A binder for this site on the phage integrase SAM-like domain-containing protein from Clostridium had to satisfy several kinds of chemistry at once. Exposed leucines lay among charged side chains, while a polar loop and neighboring helices offered hydrogen bonds that pay only when they replace water well.

The target sequence: MKRLKMTRVKNDKTFRSGFKEFISNCKVKNLREATINHYEISYKQIIKYLDENIEISDINKNTFEKFIVNVKEYSNANSQTLHTYSRDLKTIFHFFMDQEYMQRFKIILPRVDKYPIEAYTDEELEKLLKKA

The starting binder, a three-helix protein of 83 residues: SQLEMVKRRYAKAAILFVIYIPRANERLRELLLDDFEIYVYYYKEYRKAVDEGAEEEEIEFLYNMVRINLQNVIKALQKIADQ

Here is the predicted structure of the unmutated complex.
């Protein structure tokens, strides 16, 4: 079906306010405290790279793409962390889409680089200790 | 065991944090502080979950968060070492 050009019902809901609603919804669904705390931590990191005062009605595909670029350019995040923040943001955006606050668009998560086998972690720590 | 491995890595990371933080320029110092804070949070939650006998699914989730955030700390430390 062709998408009609429509003006959504205007609301002034910001990303910050919508996130509070998302958390309230998680609590209503009886999600575990650890899961809720994870989203709260992820949000604090996400808003370093996405203005929390943006109106949800202004969020579009470009907003998500700029977020990805900003994390890559201005953070120390590895590819797994970028993927985790992006997945969490996708979950939050889908909540906004389901509430009809936000225009629907397909969200494609960044690829995760092949992660080294965990055994390399100890070698990396020892190398850093030797350099100290 | 997984718990003993996690504890040993945390101890080493804490030592490295103390050693490397005074060597960092301002930008790298902020990166390390931020990454280490997040790592410590998940480490403490992981330890609490194991000590309290939380469900295996929760412990696995927290272990993965500890692992991922330790890699960010290591990356920040490596940048300081290479500056």

All structures and effects here came from computational prediction, and none was confirmed by experiment. Each variant was made from the best binder so far, called the parent sequence, and compared with it.

## Variant 1: Y63→R

Y63, in the binder's third helix, hydrogen-bonded to target E118. Arginine was predicted to leave binding essentially unchanged and was not kept. It found no steady partner despite its complementary charge, suggesting that the original bond was dispensable.

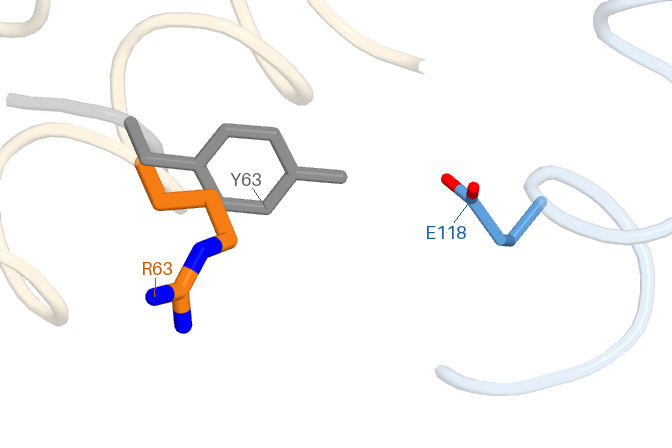
Y63→R near target E118, with the old side chain gray, the new one orange and target residues blue. Here and below, any dashes link polar atoms that lie close in one sampled model; the text counts only contacts that most of the models share.

## Variant 2: R67→Y

One turn along, R67 hydrogen-bonded to target Q80 and lay against E118. The predicted stability of the complex hardly moved, and the parent sequence stayed. Tyrosine still touched E118 and bonded to the target's P116 backbone, apparently an even trade.

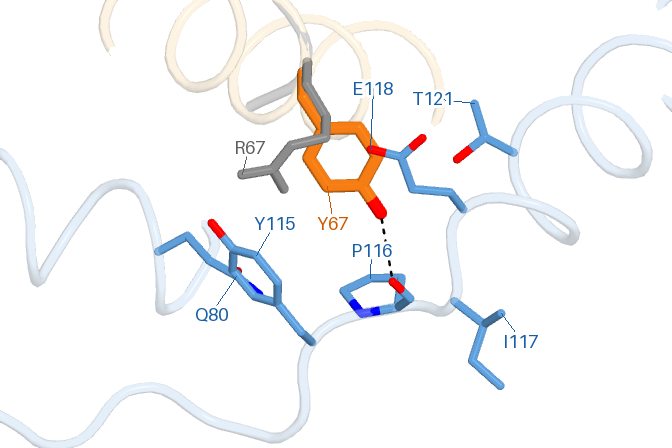
R67→Y among target Q80, P116 and E118.

## Variant 3: L16→G and E57→Y

L16, in the first helix, nestled against target L125, L128 and L129; E57, in the third, grazed R32. The pair was predicted to destabilize the complex and was dropped. Tyrosine remained peripheral, glycine barely reached L129, and polar contacts elsewhere disappeared. Uncovering the leucines with a helix-weakening residue was the likelier cause.

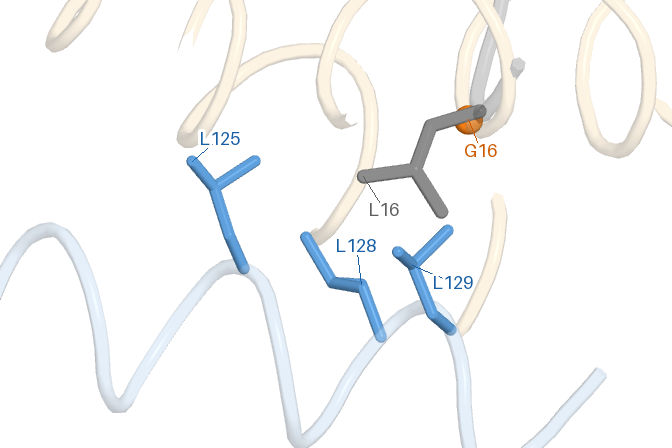
L16→G opposite target L125, L128 and L129.

## Variant 4: Y41→V and I74→R

Y41, in the second helix, bonded to target N37 and touched I41, while I74, in the third, met E124 and L125. Predicted binding held level, so neither mutation was adopted. Valine kept only the I41 contact, and arginine preserved both of isoleucine's, probably through its aliphatic stem. New polar contacts nearby may have offset the lost bond.

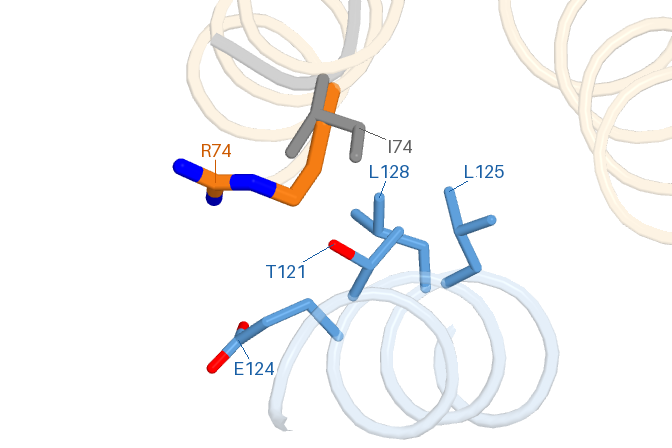
I74→R beside target E124 and L125.

## Variant 5: E58→Q and A81→G

Both lay in the third helix, E58 brushing target R32 and A34, and A81 brushing L128 and K131. No appreciable effect on binding was predicted, and the parent sequence stood. Glutamine made the same faint contacts and glycine only skimmed K131, as suited positions with little to lose.

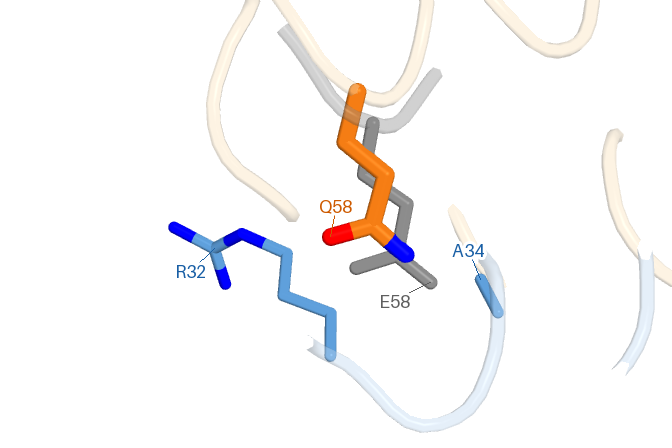
E58→Q near target R32 and A34.

## Variant 6: M65→Y

M65, in the third helix, rested on target H38. This mutation was predicted to stabilize the complex and entered the parent sequence. Tyrosine retained H38, reached T84 and hydrogen-bonded to R87. A rigid ring tipped with a hydroxyl evidently suited a surface offering both packing and a polar partner.

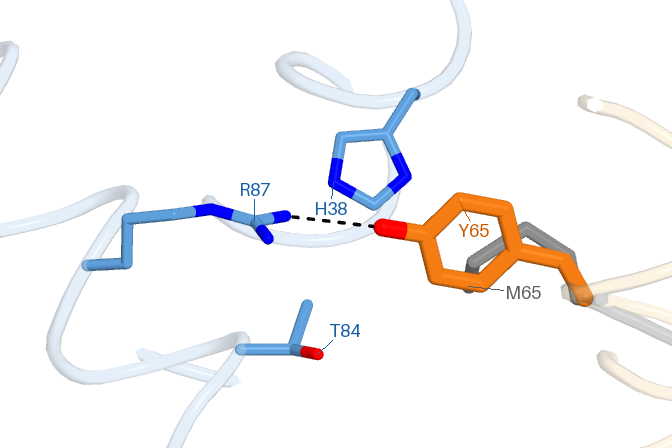
M65→Y with target H38, T84 and R87.

## Variant 7: Y20→R and Q71→E

Y20, in the first helix, covered target L128 and bonded to its backbone; Q71, in the third, touched I117 and bonded to T121. Together the mutations were predicted to diminish binding sharply, and they were discarded. No reliable arrangement emerged. Charge beside the leucine, or a carboxylate near the target's glutamates, could have been responsible.

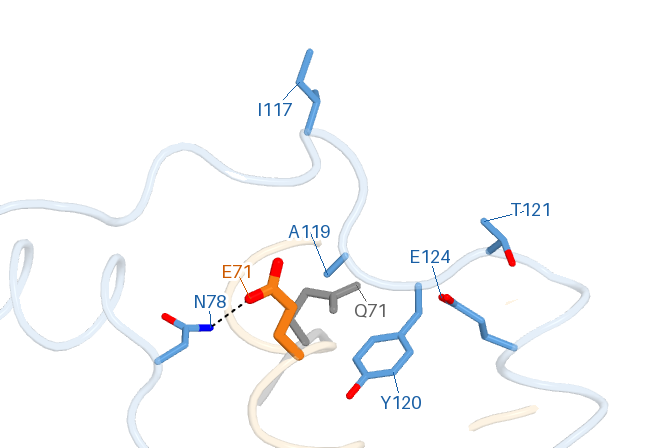
Q71→E near target I117, T121 and E124.

## Variant 8: N72→D and D82→N

In the third helix, N72 hydrogen-bonded to target N76, N78 and T81, and D82 formed a salt bridge with K131. A large boost in binding was predicted, and both mutations were carried forward. D72 preserved the network and packed against T81, while N82 held K131 through a neutral hydrogen bond. Aspartate may have accepted the loop's hydrogen bonds more strongly, although its contribution was not isolated.

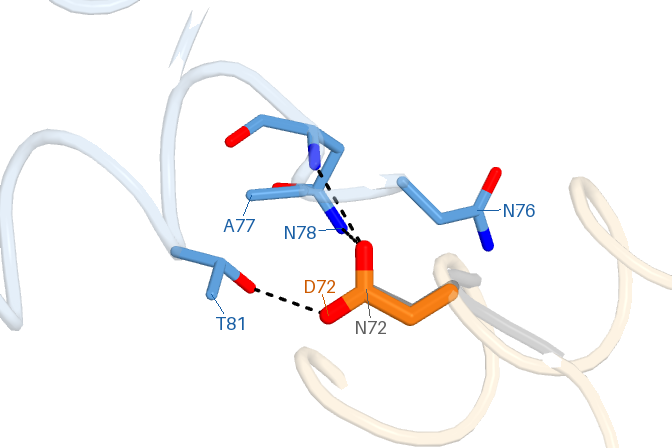
N72→D against target N76, A77, N78 and T81.

## Variant 9: D72→Y and I74→L

D72 engaged the target's N76–N78 loop and T81, and nearby I74 touched L125. The variant was predicted to destabilize the complex severely and was set aside. Its placement was too uncertain to assign contacts. Since position 74 had tolerated arginine, a bulky ring disrupting the compact loop network seemed the better explanation.

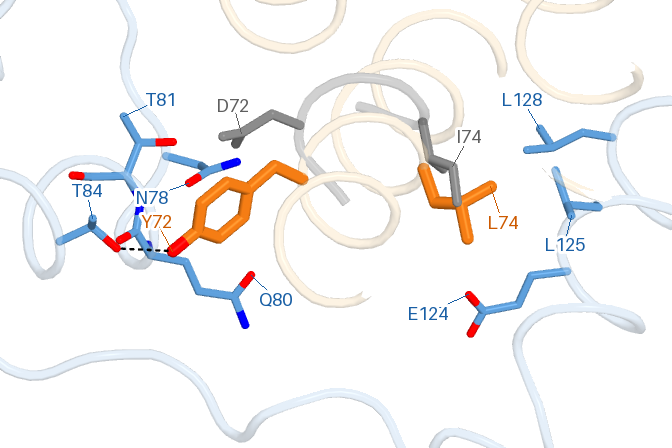
D72→Y and I74→L, with target N78, T81, E124 and L125.

## Variant 10: Y65→E and K75→R

Y65 contacted target H38, T84 and R87; K75, also in the third helix, touched N76 and bonded to the N76 and A77 backbone. These mutations were predicted to diminish binding greatly, leaving the parent sequence in place. Arginine still engaged the loop, whereas glutamate barely met H38, which pointed toward the missing ring.

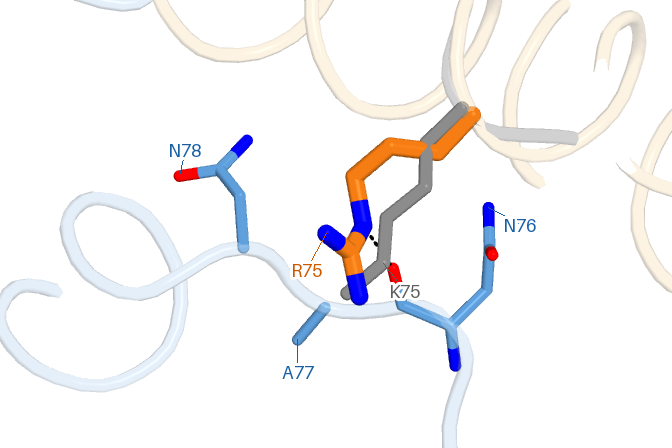
K75→R beside target N76, A77 and N78.

## Variant 11: Y41→F and Y42→F

These second-helix tyrosines both packed against target I41, with Y41 bonding to N37 and Y42 to H38. Removing both hydroxyls was predicted to destabilize the complex markedly, and the variant was rejected. No dependable binding geometry was found. Position 41 had already accepted valine, so suspicion fell on Y42's bond, though the losses may have compounded.

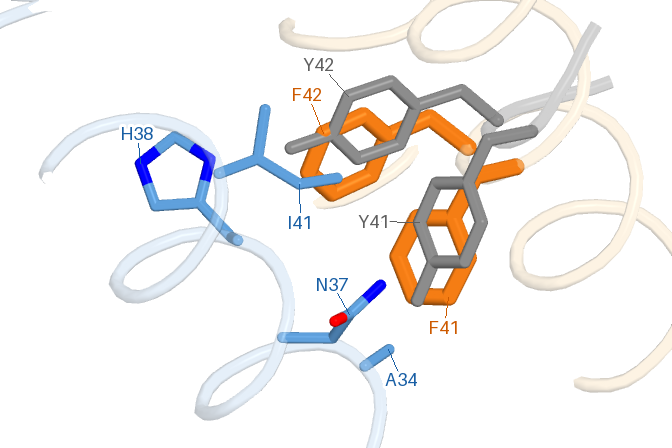
Y41→F and Y42→F facing target N37, H38 and I41.

## Variant 12: Y65→E

Y65, spanning target H38, T84 and R87, was now mutated alone. Glutamate was predicted to diminish binding steeply, so tyrosine stayed. The carboxylate made no salt bridge to R87 and scarcely touched H38 or T84; binder F61 also lost target T35. This mutation thus sufficed for a large penalty, probably because charge could not replace the ring's reach and surface.

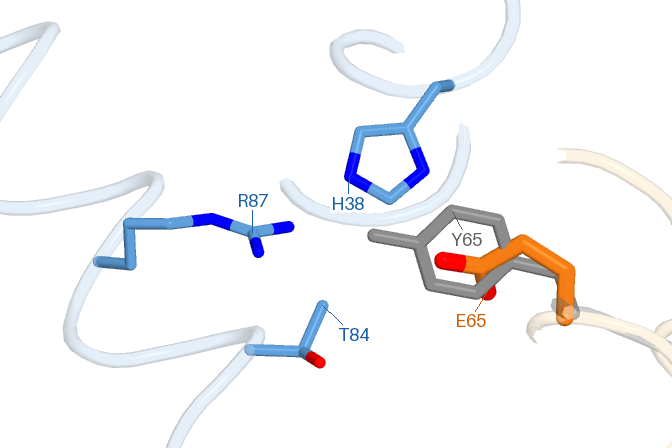
Y65→E with target H38, T84 and R87.

## Variant 13: D34→N and N69→H

D34, in the second helix, formed a salt bridge with target K48; N69, in the third, had no steady partner. The pair was predicted to boost binding and joined the parent sequence. N34 bonded to both Q45 and K48, while H69 lightly touched target T81 and Y85. An amide able to donate and accept may have fitted better, but either mutation could have contributed.

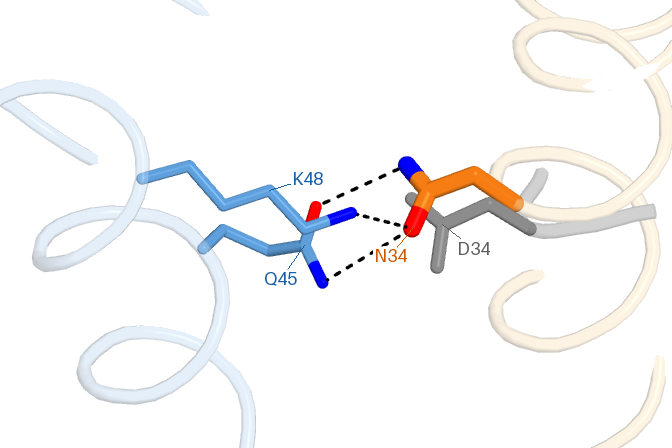
D34→N beside target Q45 and K48.

## Variant 14: L77→F

L77, in the third helix, leaned on target L128. Phenylalanine was predicted to be neutral for binding and was not retained. It met the same leucine, so its extra bulk apparently bought little.

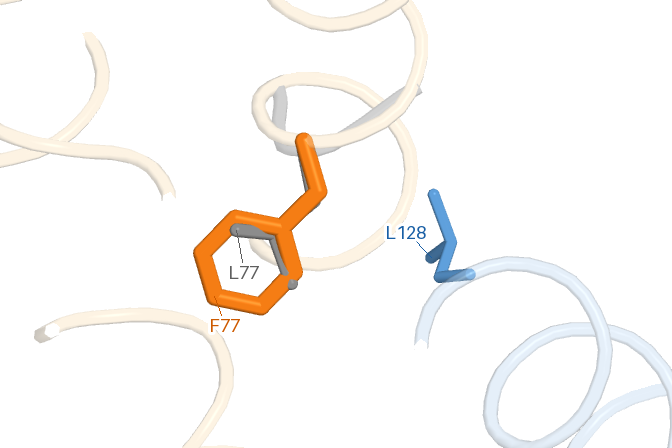
L77→F against target L128.

## Variant 15: K75→Q and N82→D

K75 touched target N76 and bonded to the A77 backbone, while N82 bonded to K131. The complex was predicted to be about as stable as before, and the parent sequence remained. Glutamine bonded to the N76 backbone and aspartate restored the salt bridge. Tolerance of this reversal hinted that D72 had supplied the gain in variant 8.

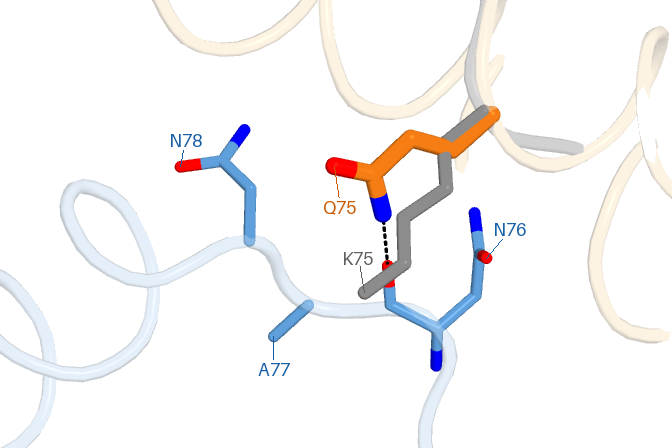
K75→Q along target N76, A77 and N78.

## Variant 16: D35→Y and F61→L

D35, in the second helix, bonded to target N76; F61, in the third, covered A34, T35 and H38. The combination was predicted to destabilize the complex substantially and was abandoned. Y35 shifted to the target's S75 backbone and A77, other bonds to N76 vanished, and L61 made no steady contact. Either the disturbed loop or the lost aromatic surface could have mattered.

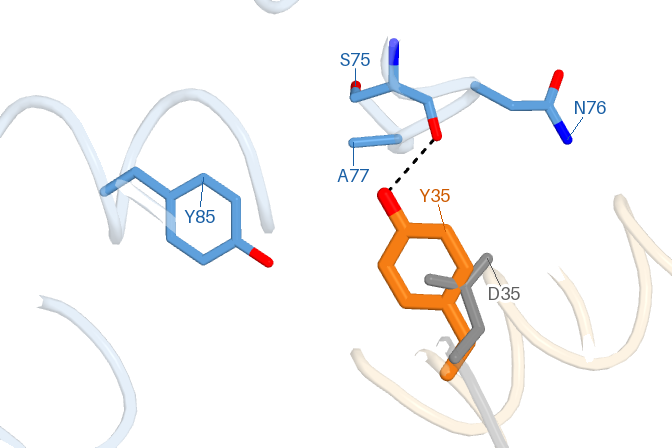
D35→Y near target S75, N76 and A77.

## Variant 17: E58→D and D72→K

E58 touched target A34, and D72 held the N76–N78 loop and T81. Predicted binding was greatly diminished, and neither mutation was kept. D58 gained a salt bridge to target R32, but K72 left the loop to bond with Y85. A long, positive hydrogen-bond donor probably could not serve where short, accepting side chains had fitted.

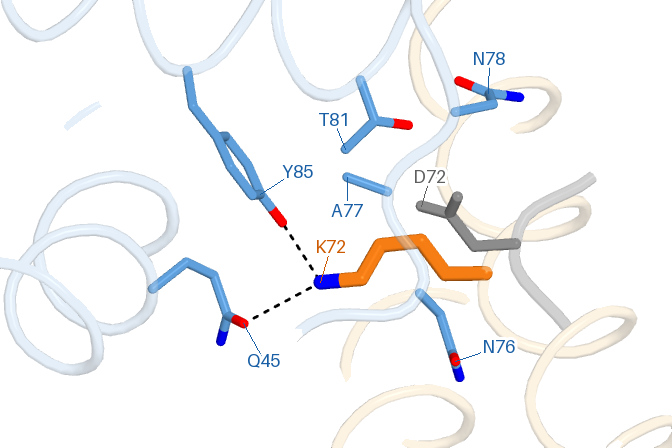
D72→K among target N76, N78, T81 and Y85.

## Variant 18: K12→P and D35→H

K12, in the first helix, touched target L125 and L129 and paired with E126; D35 bonded to N76. Little change in binding was predicted, and the parent sequence was retained. Proline barely reached the leucines, and the contacts did not explain why this helix breaker was tolerated. H35 engaged S75 and A77 as Y35 had, making F61→L the stronger suspect in variant 16.

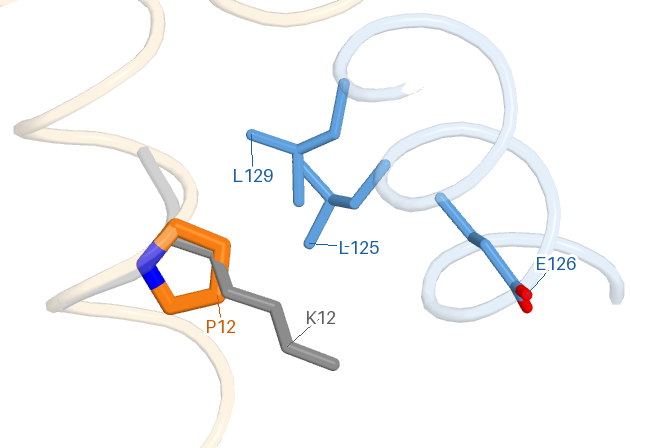
K12→P opposite target L125, E126 and L129.

## The resulting binder

The best design was variant 13, carrying D34→N, M65→Y, N69→H, N72→D and D82→N. Its interface was modelled with confidence, and it was predicted to bind far better than the starting binder.

Its sequence: SQLEMVKRRYAKAAILFVIYIPRANERLRELLLNDFEIYVYYYKEYRKAVDEGAEEEEIEFLYNYVRIHLQDVIKALQKIANQ

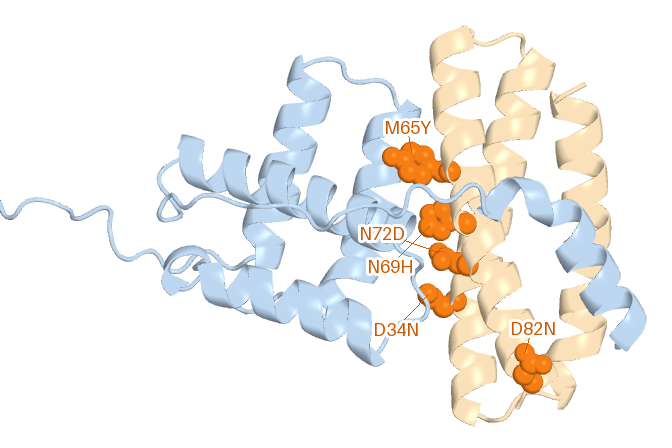
The final complex, with the target pale blue, the binder pale orange and the mutated side chains as orange spheres.

The predictions favored tyrosine at binder position 65, spanning target H38, T84 and R87, the only gain traced to a single mutation. Evidence from paired mutations supported a short hydrogen-bond acceptor at 72, preferably aspartate, for the target's N76–N78 loop and T81. It also supported F61 and Y42 around target H38, L16 and Y20 on the leucine patch, and neutral Q71 beside T121. Asparagine at 34 and histidine at 69 helped as a pair, while binder positions 63, 67, 74, 75, 77 and 82 allowed some latitude.

The changes to avoid, on these predictions, were glutamate at 65, long or bulky residues at 72, loss of both tyrosine hydroxyls at 41 and 42, and probably smaller side chains at 16 or 61. Across this site, fit and hydrogen-bond geometry appeared to count for more than simply pairing opposite charges.